# Substitutions in a minibinder against a bacterial DinB family protein

Target, a bacterial DinB family protein: MPAFLHEPAVRDALKQRVARLRPDATHRWGQMTVDQMLWHVNSGLESSLGRFAVKEQRLPLPNAVVKFLVFNLPWRRGKTPTAPEFVARDRYDFERERERLLGLIDEVTAKPVDSPWPASSFMGPMSGRDWMRMHARHLDHHLAQFGE

Starting minibinder, 64 residues: MTKEERLEIMRKELIEKVKEYQEVDEKGDDGDLAARLFDEVEDLFYDLLDYQDDNFEPYRFPKQ

Predicted starting complex, target first:
């Protein structure tokens, strides 16, 4: 069964994992520091709230194919594509970004699932359920990246 | 063959394999074939990403 961020059990479990992150957590793969990872996931959540313009598709594949791949395949460590606007290029305050993530999880899950949601840069048009599924996978992937 | 021509071939192959997998999986009467096709989809996708080599990390630092 796929996980959806707005389901209370999924939301609460992910928030607990976020709250357990430490400022000295180190990546198990990739190159990000933990503050960069938090900034990266926060940017994805903000994108689903309409705070970034959809800019480009980096995988010239049909949107339905990209959705199938993103939602159904295992995500291999260090091999997920990232649009340039979501690439962390700086250092960030750990406590601020962690608190921001906890707040964004609340904000995203408070938005009605059946309301209009922005398109994704890679997947095109998105329903709220698509975004809830994407966010649950994305958070799980990056929390695991840092031992949580 | 140029890199872009190779990428287009790989994309076409991936699209067709996804379609083949979905048809078999939706039918639901050959789980072994569906599992093999799913593995092939996964391999084709990650082979495509490896060959493309541009978007694997959500972070870039200058090298020291």
């Amino acid at each position: 069964m796929p996980a959806f961020l707005h389901e209370p059990a999924v939301r609460d479990a992910l928030k607990q994992r976020v709250a357990r992150l430490r400022p000295d957590a180190t990546h198990r793969w990739g190159q990000m520091t933990v503050d960069q990872m938090l900034w990266h996931v926060n940017s994805g959540l903000e994108s689903s709230l309409g705070r970034f313009a959809v800019k480009e598709q980096r995988l010239p594949l049909p949107n339905a194919v990209v959705k199938f791949l993103v939602f159904n395949l295992p995500w291999r460590r260090g091999k997920t594509p990232t649009a340039p606007e979501f690439v962390a290029r700086d250092r960030y305050d750990f406590e601020r970004e962690r608190e921001r993530l906890l707040g964004l999880i609340d904000e995203v899950t408070a938005k009605p699932v059946d309301s209009p949601w922005p398109a994704s840069s890679f997947m095109g048009p998105m329903s709220g359920r698509d975004w809830m599924r994407m966010h649950a996978r994305h958070l799980d992937h990056h929390l695991a990246q840092f031992g949580e | 063959m140029t890199k872009e021509e190779r990428l287009e071939i790989m994309r076409k192959e991936l699209i067709e394999k996804v379609k083949e997998y979905q048809e078999v999986d939706e039918k639901g009467d050959d789980g072994d074939l569906a599992a093999r096709l799913f593995d092939e989809v996964e391999d084709l996708f990650y082979d495509l990403l490896d060959y493309q080599d541009d978007n694997f990390e959500p972070y870039r630092f200058p090298k020291q």

The site centred on a hydrophobic stretch of the target, including Pro60, Leu61, Phe68, Leu69, Leu73 and Pro74, followed by the basic Arg76 and Lys79. Binder helix 1 lay against target Leu61 and Phe68, while helix 2 covered target Leu73 and the basic residues before ending in a C-terminal loop.

All structures and outcomes were computed rather than measured, with each effect inferred from a predicted interface. Every mutant was made from, and compared with, the best design so far, called the template.

## Y46E+E57T

Binder Tyr46, in helix 2, hydrogen-bonded to the backbone of target Pro74 and Arg76 and leaned against Arg76 and Lys79. Binder Glu57, in the loop, grazed target Val87. For this mutant, predicted affinity declined sharply.

Glu46 still touched target Arg76 but made neither hydrogen bond, and Thr57 had no steady partner. An acid near basic residues apparently could not replace tyrosine's ring and hydroxyl, although E57T may have contributed.

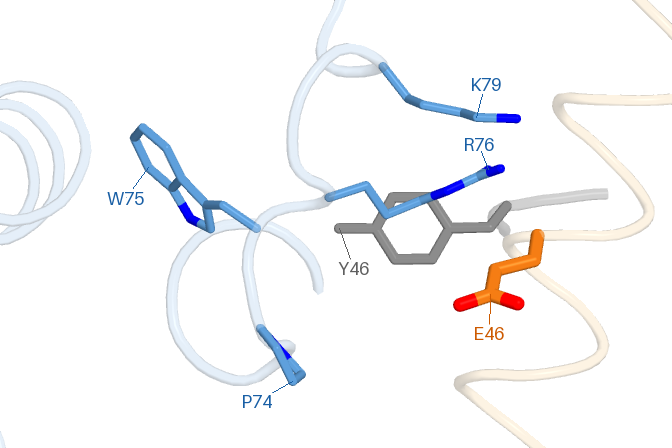
Y46E beside target Pro74, Trp75, Arg76 and Lys79, with the old side chain gray, the new one orange and target residues blue. Each close-up shows one of several predicted models, with close polar atoms joined by dashes; some don't hold up in repeat predictions, and the text doesn't count them.

## Y46M+E57S

The same binder residues, hydrogen-bonding Tyr46 and peripheral Glu57, became methionine and serine. Once these were introduced, the design became a much weaker binder in the prediction.

Met46 touched target Arg76, Ser57 made no lasting contact, and the binder shifted. Methionine offers bulk without a hydrogen-bond donor, which again suggested that the tyrosine's backbone bonds mattered.

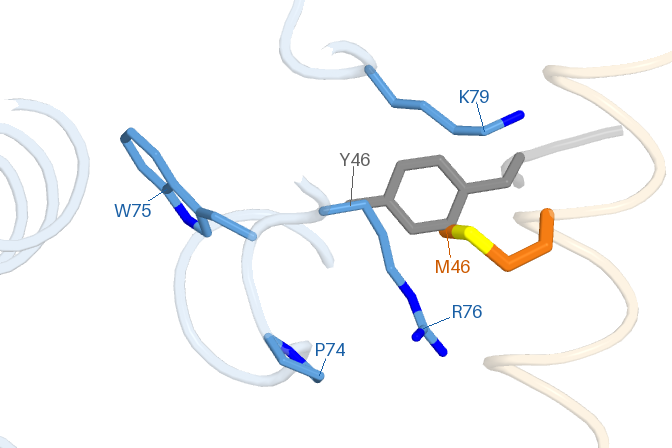
Y46M beside target Pro74, Trp75, Arg76 and Lys79.

## E42D+D43Q

Binder Glu42 and Asp43, in helix 2, both formed salt bridges with target Arg76, and Glu42 also rested on target Leu73 and Pro74. Relative to the template, predicted binding deteriorated.

The shorter Asp42 kept its salt bridge but lost the packing, while neutral Gln43 disengaged. Either loss could explain the decline.

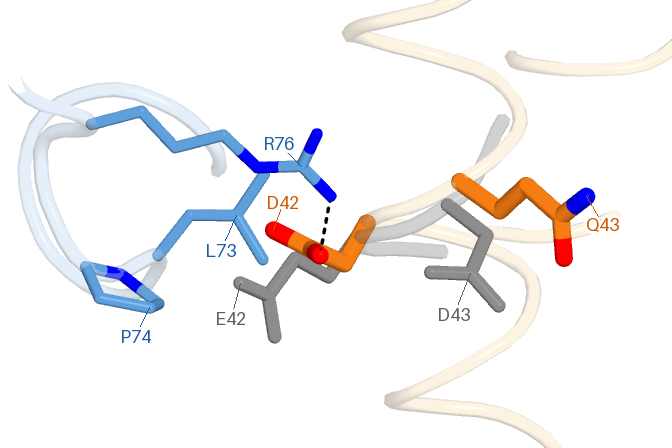
E42D+D43Q with target Leu73, Pro74 and Arg76.

## Q22H+E42I

Binder Gln22, in helix 1, touched target Phe68, while binder Glu42 spanned target Leu73, Pro74 and Arg76. Modelled against the target, this mutant showed a large loss in affinity.

His22 kept its contact. Ile42 retained the hydrophobic partners but could not pair with target Arg76, and the binder moved. Position 42 seemed to need both length and negative charge.

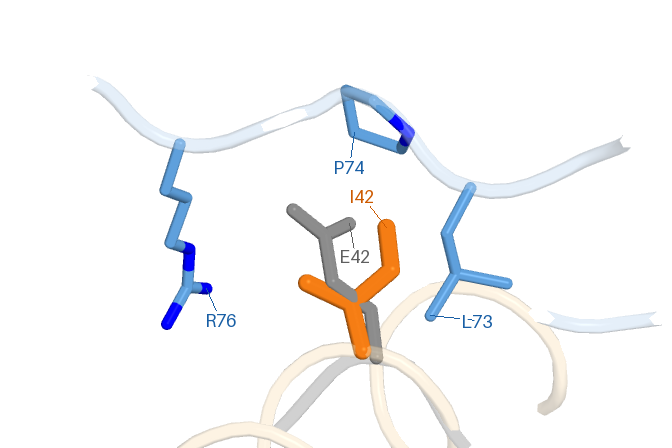
E42I with target Leu73, Pro74 and Arg76.

## L7A+L48F

Binder Leu7, in helix 1, had no regular target partner, and Leu48, in helix 2, only brushed target Leu61. For this mutant, predicted affinity improved, and it became the template.

Phe48 settled against target Pro60 and Leu61. Binder Leu49 also reached target Leu59, and binder Gln64 gained hydrogen bonds. The larger ring plausibly filled space that leucine had left open, though its effect was not separated from that of Ala7, which stayed off the interface.

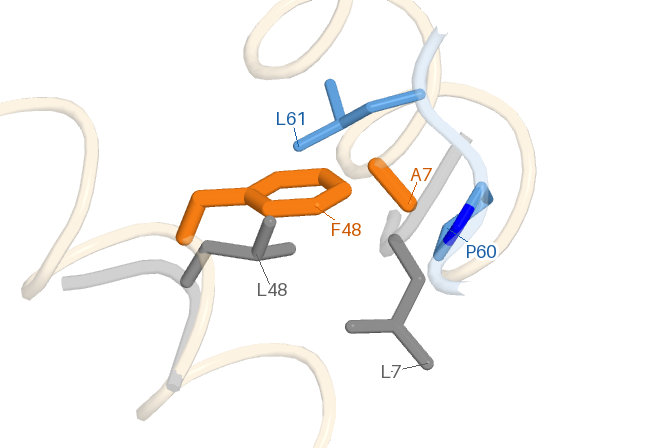
L7A+L48F with target Pro60 and Leu61.

## V18A+F45Y+Y46G

Binder Val18, in helix 1, met target Phe68. In helix 2, Phe45 covered target Leu69 and Leu73, and Tyr46 bonded to the target backbone. With all three substituted, the binder was predicted to be far weaker.

Ala18 and Tyr45 kept their partners, but Gly46 scarcely reached target Arg76, whose salt bridges to binder Glu42 and Asp43 disappeared. Removing Tyr46 was the likeliest cause, and glycine also tends to destabilize helices.

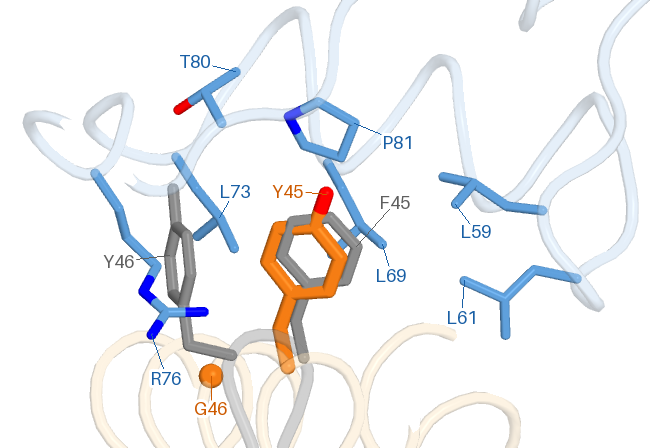
F45Y+Y46G with target residues including Leu69, Leu73 and Arg76.

## R11T+L14M+D50W

In binder helix 1, Arg11 hydrogen-bonded to the backbone of target Pro60, and Leu14 touched target Leu61 and Leu69. Asp50, in helix 2, paired with target Lys79. Compared with the template, computed binding deteriorated greatly.

Thr11 lost the hydrogen bond, Met14 kept only target Leu61, and Trp50 gave up the salt bridge without finding another partner. Each removed an interaction, so the cost may have been shared.

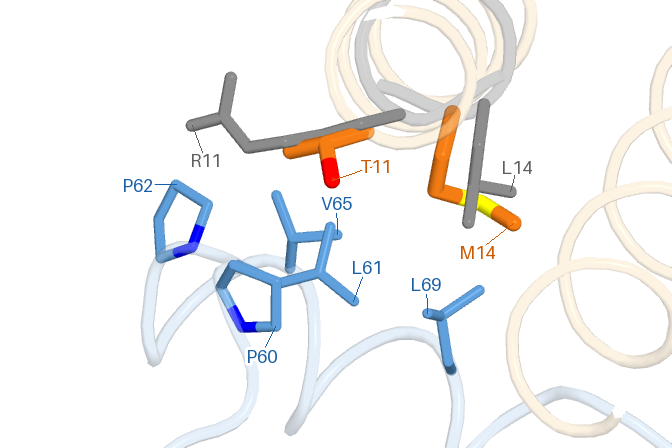
R11T+L14M with target Pro60, Leu61, Pro62, Val65 and Leu69.

## E23A+Q52L+Q64M

Binder Glu23, in helix 1, lay off the interface, and Gln52, in helix 2, now only skimmed target Pro60. The binder's last residue, Gln64, touched target Met32 and Thr82, and its backbone bonded to target Trp29, Thr80 and His141. Modelled against the target, the mutant gained affinity and became the template.

Ala23 remained uninvolved, while Leu52 rested on target Pro60. Met64 nestled among target Trp75, Thr80, Thr82, His138 and His142, keeping the bonds to Thr80 and His141. Nonpolar side chains probably suited these ring-lined surfaces better than amides, but no single substitution could be credited.

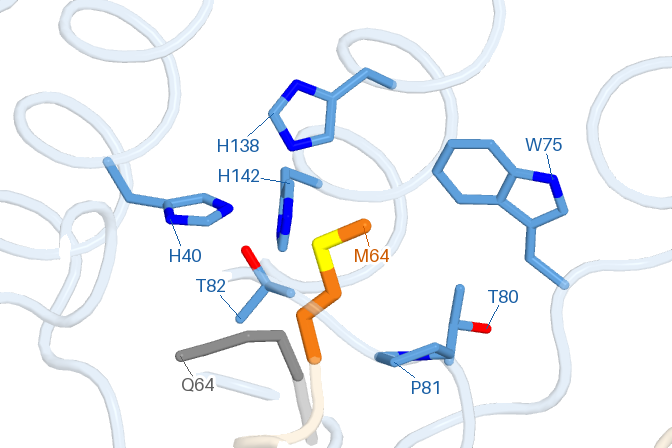
Q64M among target residues including Trp75, Thr80, Thr82, His138 and His142.

## L49M+Y59V

Binder Leu49, in helix 2, contacted target Leu59, and binder Tyr59, in the loop, lay on target Pro60. For this mutant, predicted affinity declined.

Met49 kept its partner and added target Pro81, but Val59 lost contact, and binder Met64 moved from target Trp75 toward Met32 and His40. Valine was probably too short to cover the proline.

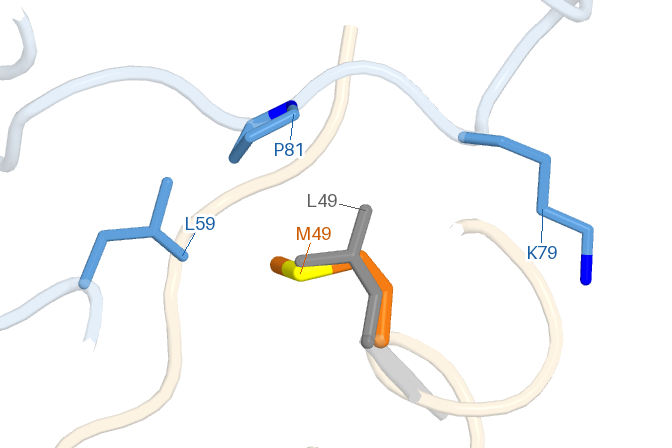
L49M with target Leu59, Lys79 and Pro81.

## L49N+M64R

Binder Leu49 touched target Leu59, while binder Met64 occupied the pocket by target Trp75, His138 and His142. Once both were made polar, the binder became much weaker in the model.

Asn49 exchanged its packing for a hydrogen bond to the backbone of target Lys79. Arg64 lay against target Met32 and Thr82, bonding to Thr80. New polar bonds apparently did not repay the loss of nonpolar side chains.

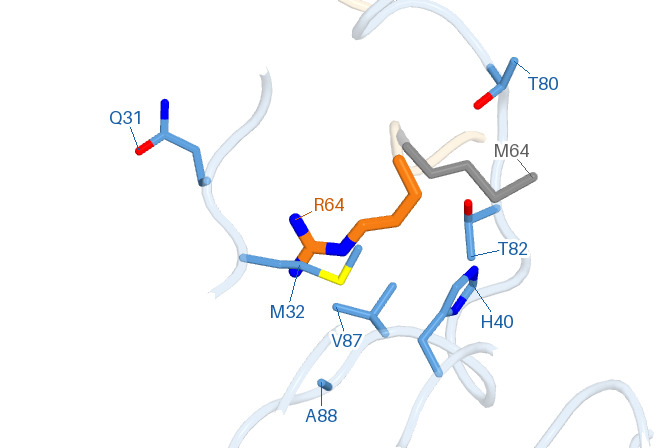
M64R with target residues including Met32, His40, Thr80 and Thr82.

## E42W+F48D+F61W

Binder Glu42 paired with target Arg76, and binder Phe48 covered target Pro60 and Leu61. In the binder's loop, Phe61 sat among target Gln57, Leu59, Pro81 and Phe122. Relative to the template, predicted binding deteriorated severely.

Trp42 lost the salt bridge, and Asp48 left its hydrophobic patch, where a charge would be costly to bury. Trp61 lost target Leu59 but spread onto Thr82, Ala83 and Pro84. The first two substitutions offered the likelier explanation.

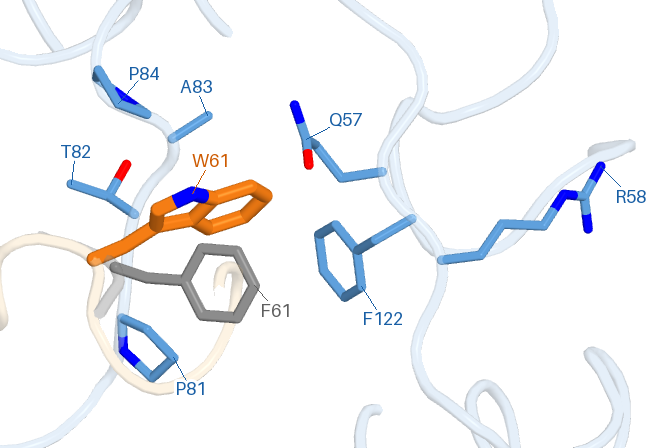
F61W with target residues including Gln57, Pro81, Pro84 and Phe122.

## F38H+Y59I

Binder Phe38, in helix 2, covered target Asn72, Leu73 and Pro74, and binder Tyr59 met target Pro60. Modelled against the target, this mutant lost affinity.

His38 hydrogen-bonded to the backbone of target Asn72 and kept Leu73 but lost Pro74. Ile59 found no stable partner. Poorer coverage of the two target prolines was a plausible cause.

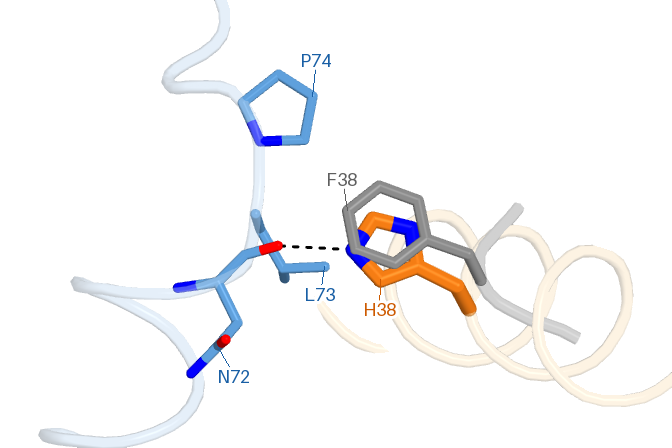
F38H with target Asn72, Leu73 and Pro74.

## I15T+F45M+F61P

Binder Ile15, in helix 1, touched target Leu61 and Pro62. Binder Phe45 covered target Leu69 and Leu73, and binder Phe61 reached target Pro81 and Phe122, among others. For this mutant, predicted affinity fell steeply.

Met45 kept both partners, but Thr15 and Pro61 made only glancing contacts. The smaller residues probably left hydrophobic surface uncovered, and proline may also have constrained the loop.

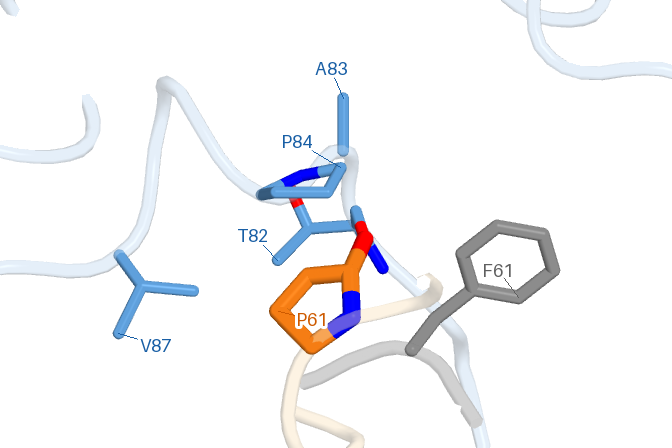
F61P with target Thr82, Ala83, Pro84 and Val87, the old binder laid onto the new pose.

## F45L+L49F+L52Y

Along binder helix 2, Phe45 met target Leu69 and Leu73, Leu49 met target Leu59, and Leu52 met target Pro60. With these substituted, the binder was predicted to be far weaker.

All three positions kept their partners, and Phe49 added target Pro81, while binder Tyr59 lost target Pro60. The contacts did not explain so large a drop.

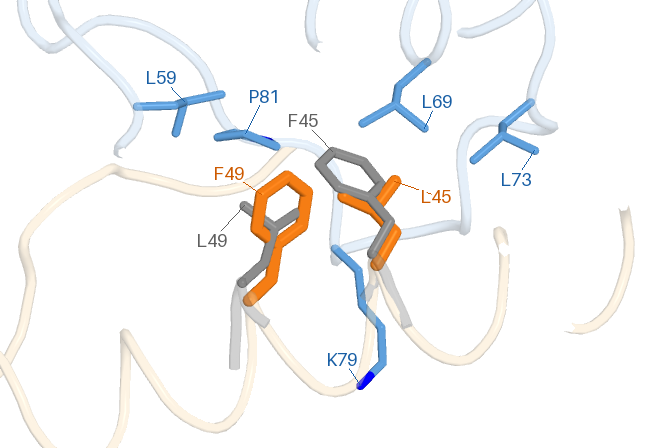
F45L+L49F with target Leu59, Leu69, Leu73, Lys79 and Pro81.

## F61Y+M64L

Binder Phe61 lay by target Gln57, Leu59, Pro81 and Phe122, and binder Met64 by target Trp75 and the histidines. Relative to the template, predicted binding persisted essentially unchanged, and the template was kept.

Tyr61 retained most of the ring's contacts and bonded to the backbone of target Gln57. Leu64 lay against target Met32, His40 and Thr82. Similar side chains seemed tolerated, and contact with target Trp75 appeared dispensable.

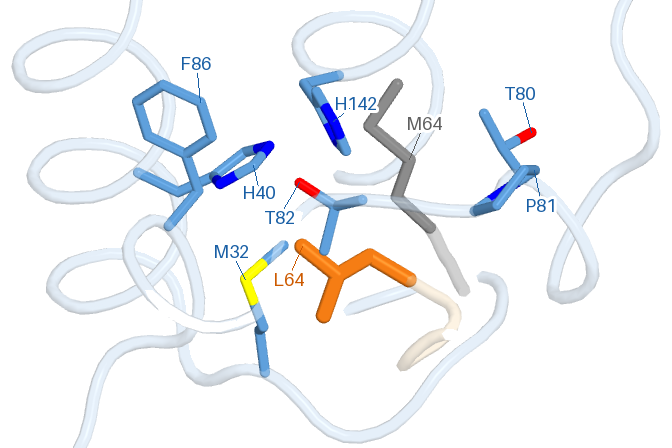
M64L with target residues including Met32, His40, Thr80 and Thr82.

## Y21F+Q22S+F61E

Binder Tyr21 and Gln22, in helix 1, both touched target Phe68, while binder Phe61 held the loop against target Pro81 and Phe122. Modelled against the target, this mutant showed a loss in affinity.

Phe21 kept its contact, but Ser22 and Glu61 only skimmed the target. A carboxylate probably suited the largely nonpolar site of position 61 poorly, though the shorter serine may have added to the loss.

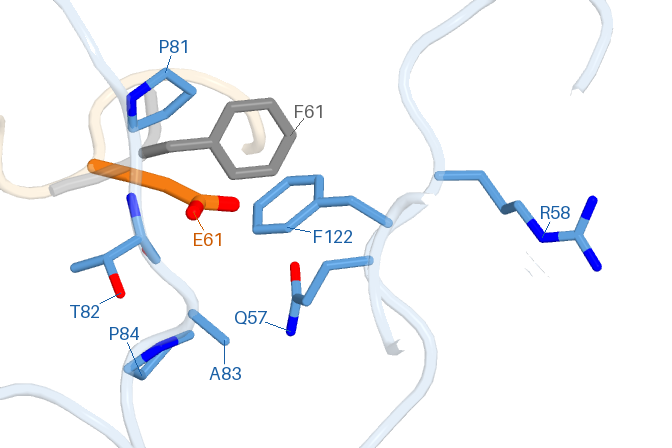
F61E with target residues including Gln57, Pro81, Pro84 and Phe122.

## L52Q+Y59F

Binder Leu52 and Tyr59 both rested on target Pro60, and this pair restored the original glutamine and removed the tyrosine's hydroxyl. Predicted affinity declined.

Gln52 hardly reached the proline, whereas Phe59 contacted target Arg58, Leu59 and Pro60. This was consistent with a preference for leucine at position 52, although Y59F and altered loop contacts could also have been responsible.

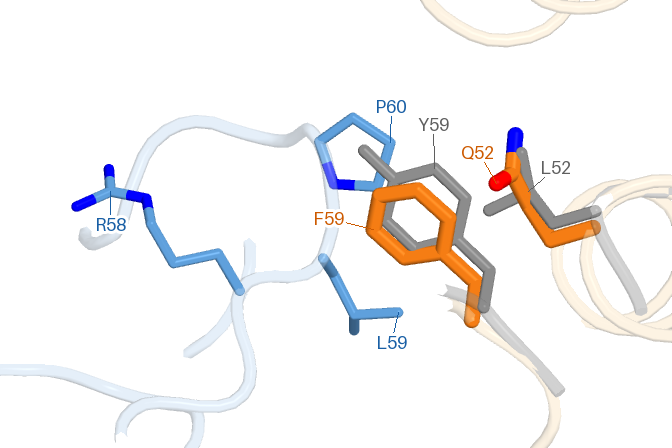
L52Q+Y59F with target Arg58, Leu59 and Pro60.

## L7A+E23A+L48F+Q52L+Q64M

The best design combined L7A+L48F with E23A+Q52L+Q64M. It was predicted to bind far better than the starting design, and its interface was modelled with confidence.

Final sequence: MTKEERAEIMRKELIEKVKEYQAVDEKGDDGDLAARLFDEVEDLFYDFLDYLDDNFEPYRFPKM

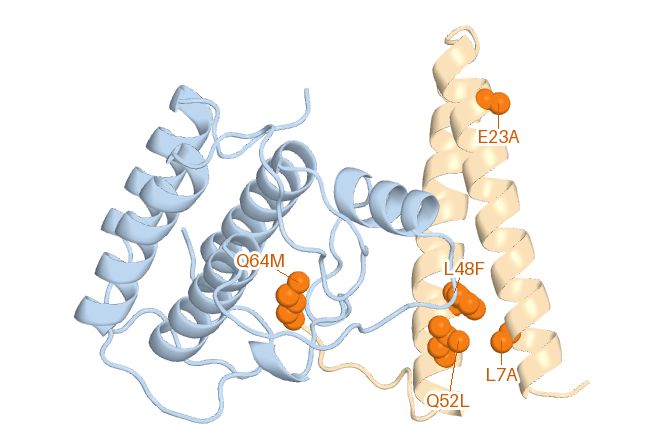
The whole final complex, with the target pale blue, the binder pale orange and side chains that differ from the start as orange spheres.

## What the target wanted from a binder

The predictions favored hydrophobic coverage of target Leu59, Pro60 and Leu61, supplied by binder Leu14, Ile15, Phe48, Leu49, Leu52 and Tyr59, with binder Arg11 bonding to the backbone there. Around target Leu73, they favored binder Phe38 and Phe45.

At target Arg76 and Lys79, the preferred binder residues were a hydrogen-bonding Tyr46, a long acidic Glu42, and Asp43 and Asp50 for further salt bridges. In the binder's loop, the predictions favored phenylalanine or tyrosine at position 61 and methionine or leucine at position 64.

They argued against replacing Tyr46, shortening or neutralizing Glu42, putting small or polar residues at the hydrophobic contacts, and assuming that more bulk always helps. Because every mutant combined substitutions, these preferences for individual positions remained inferences.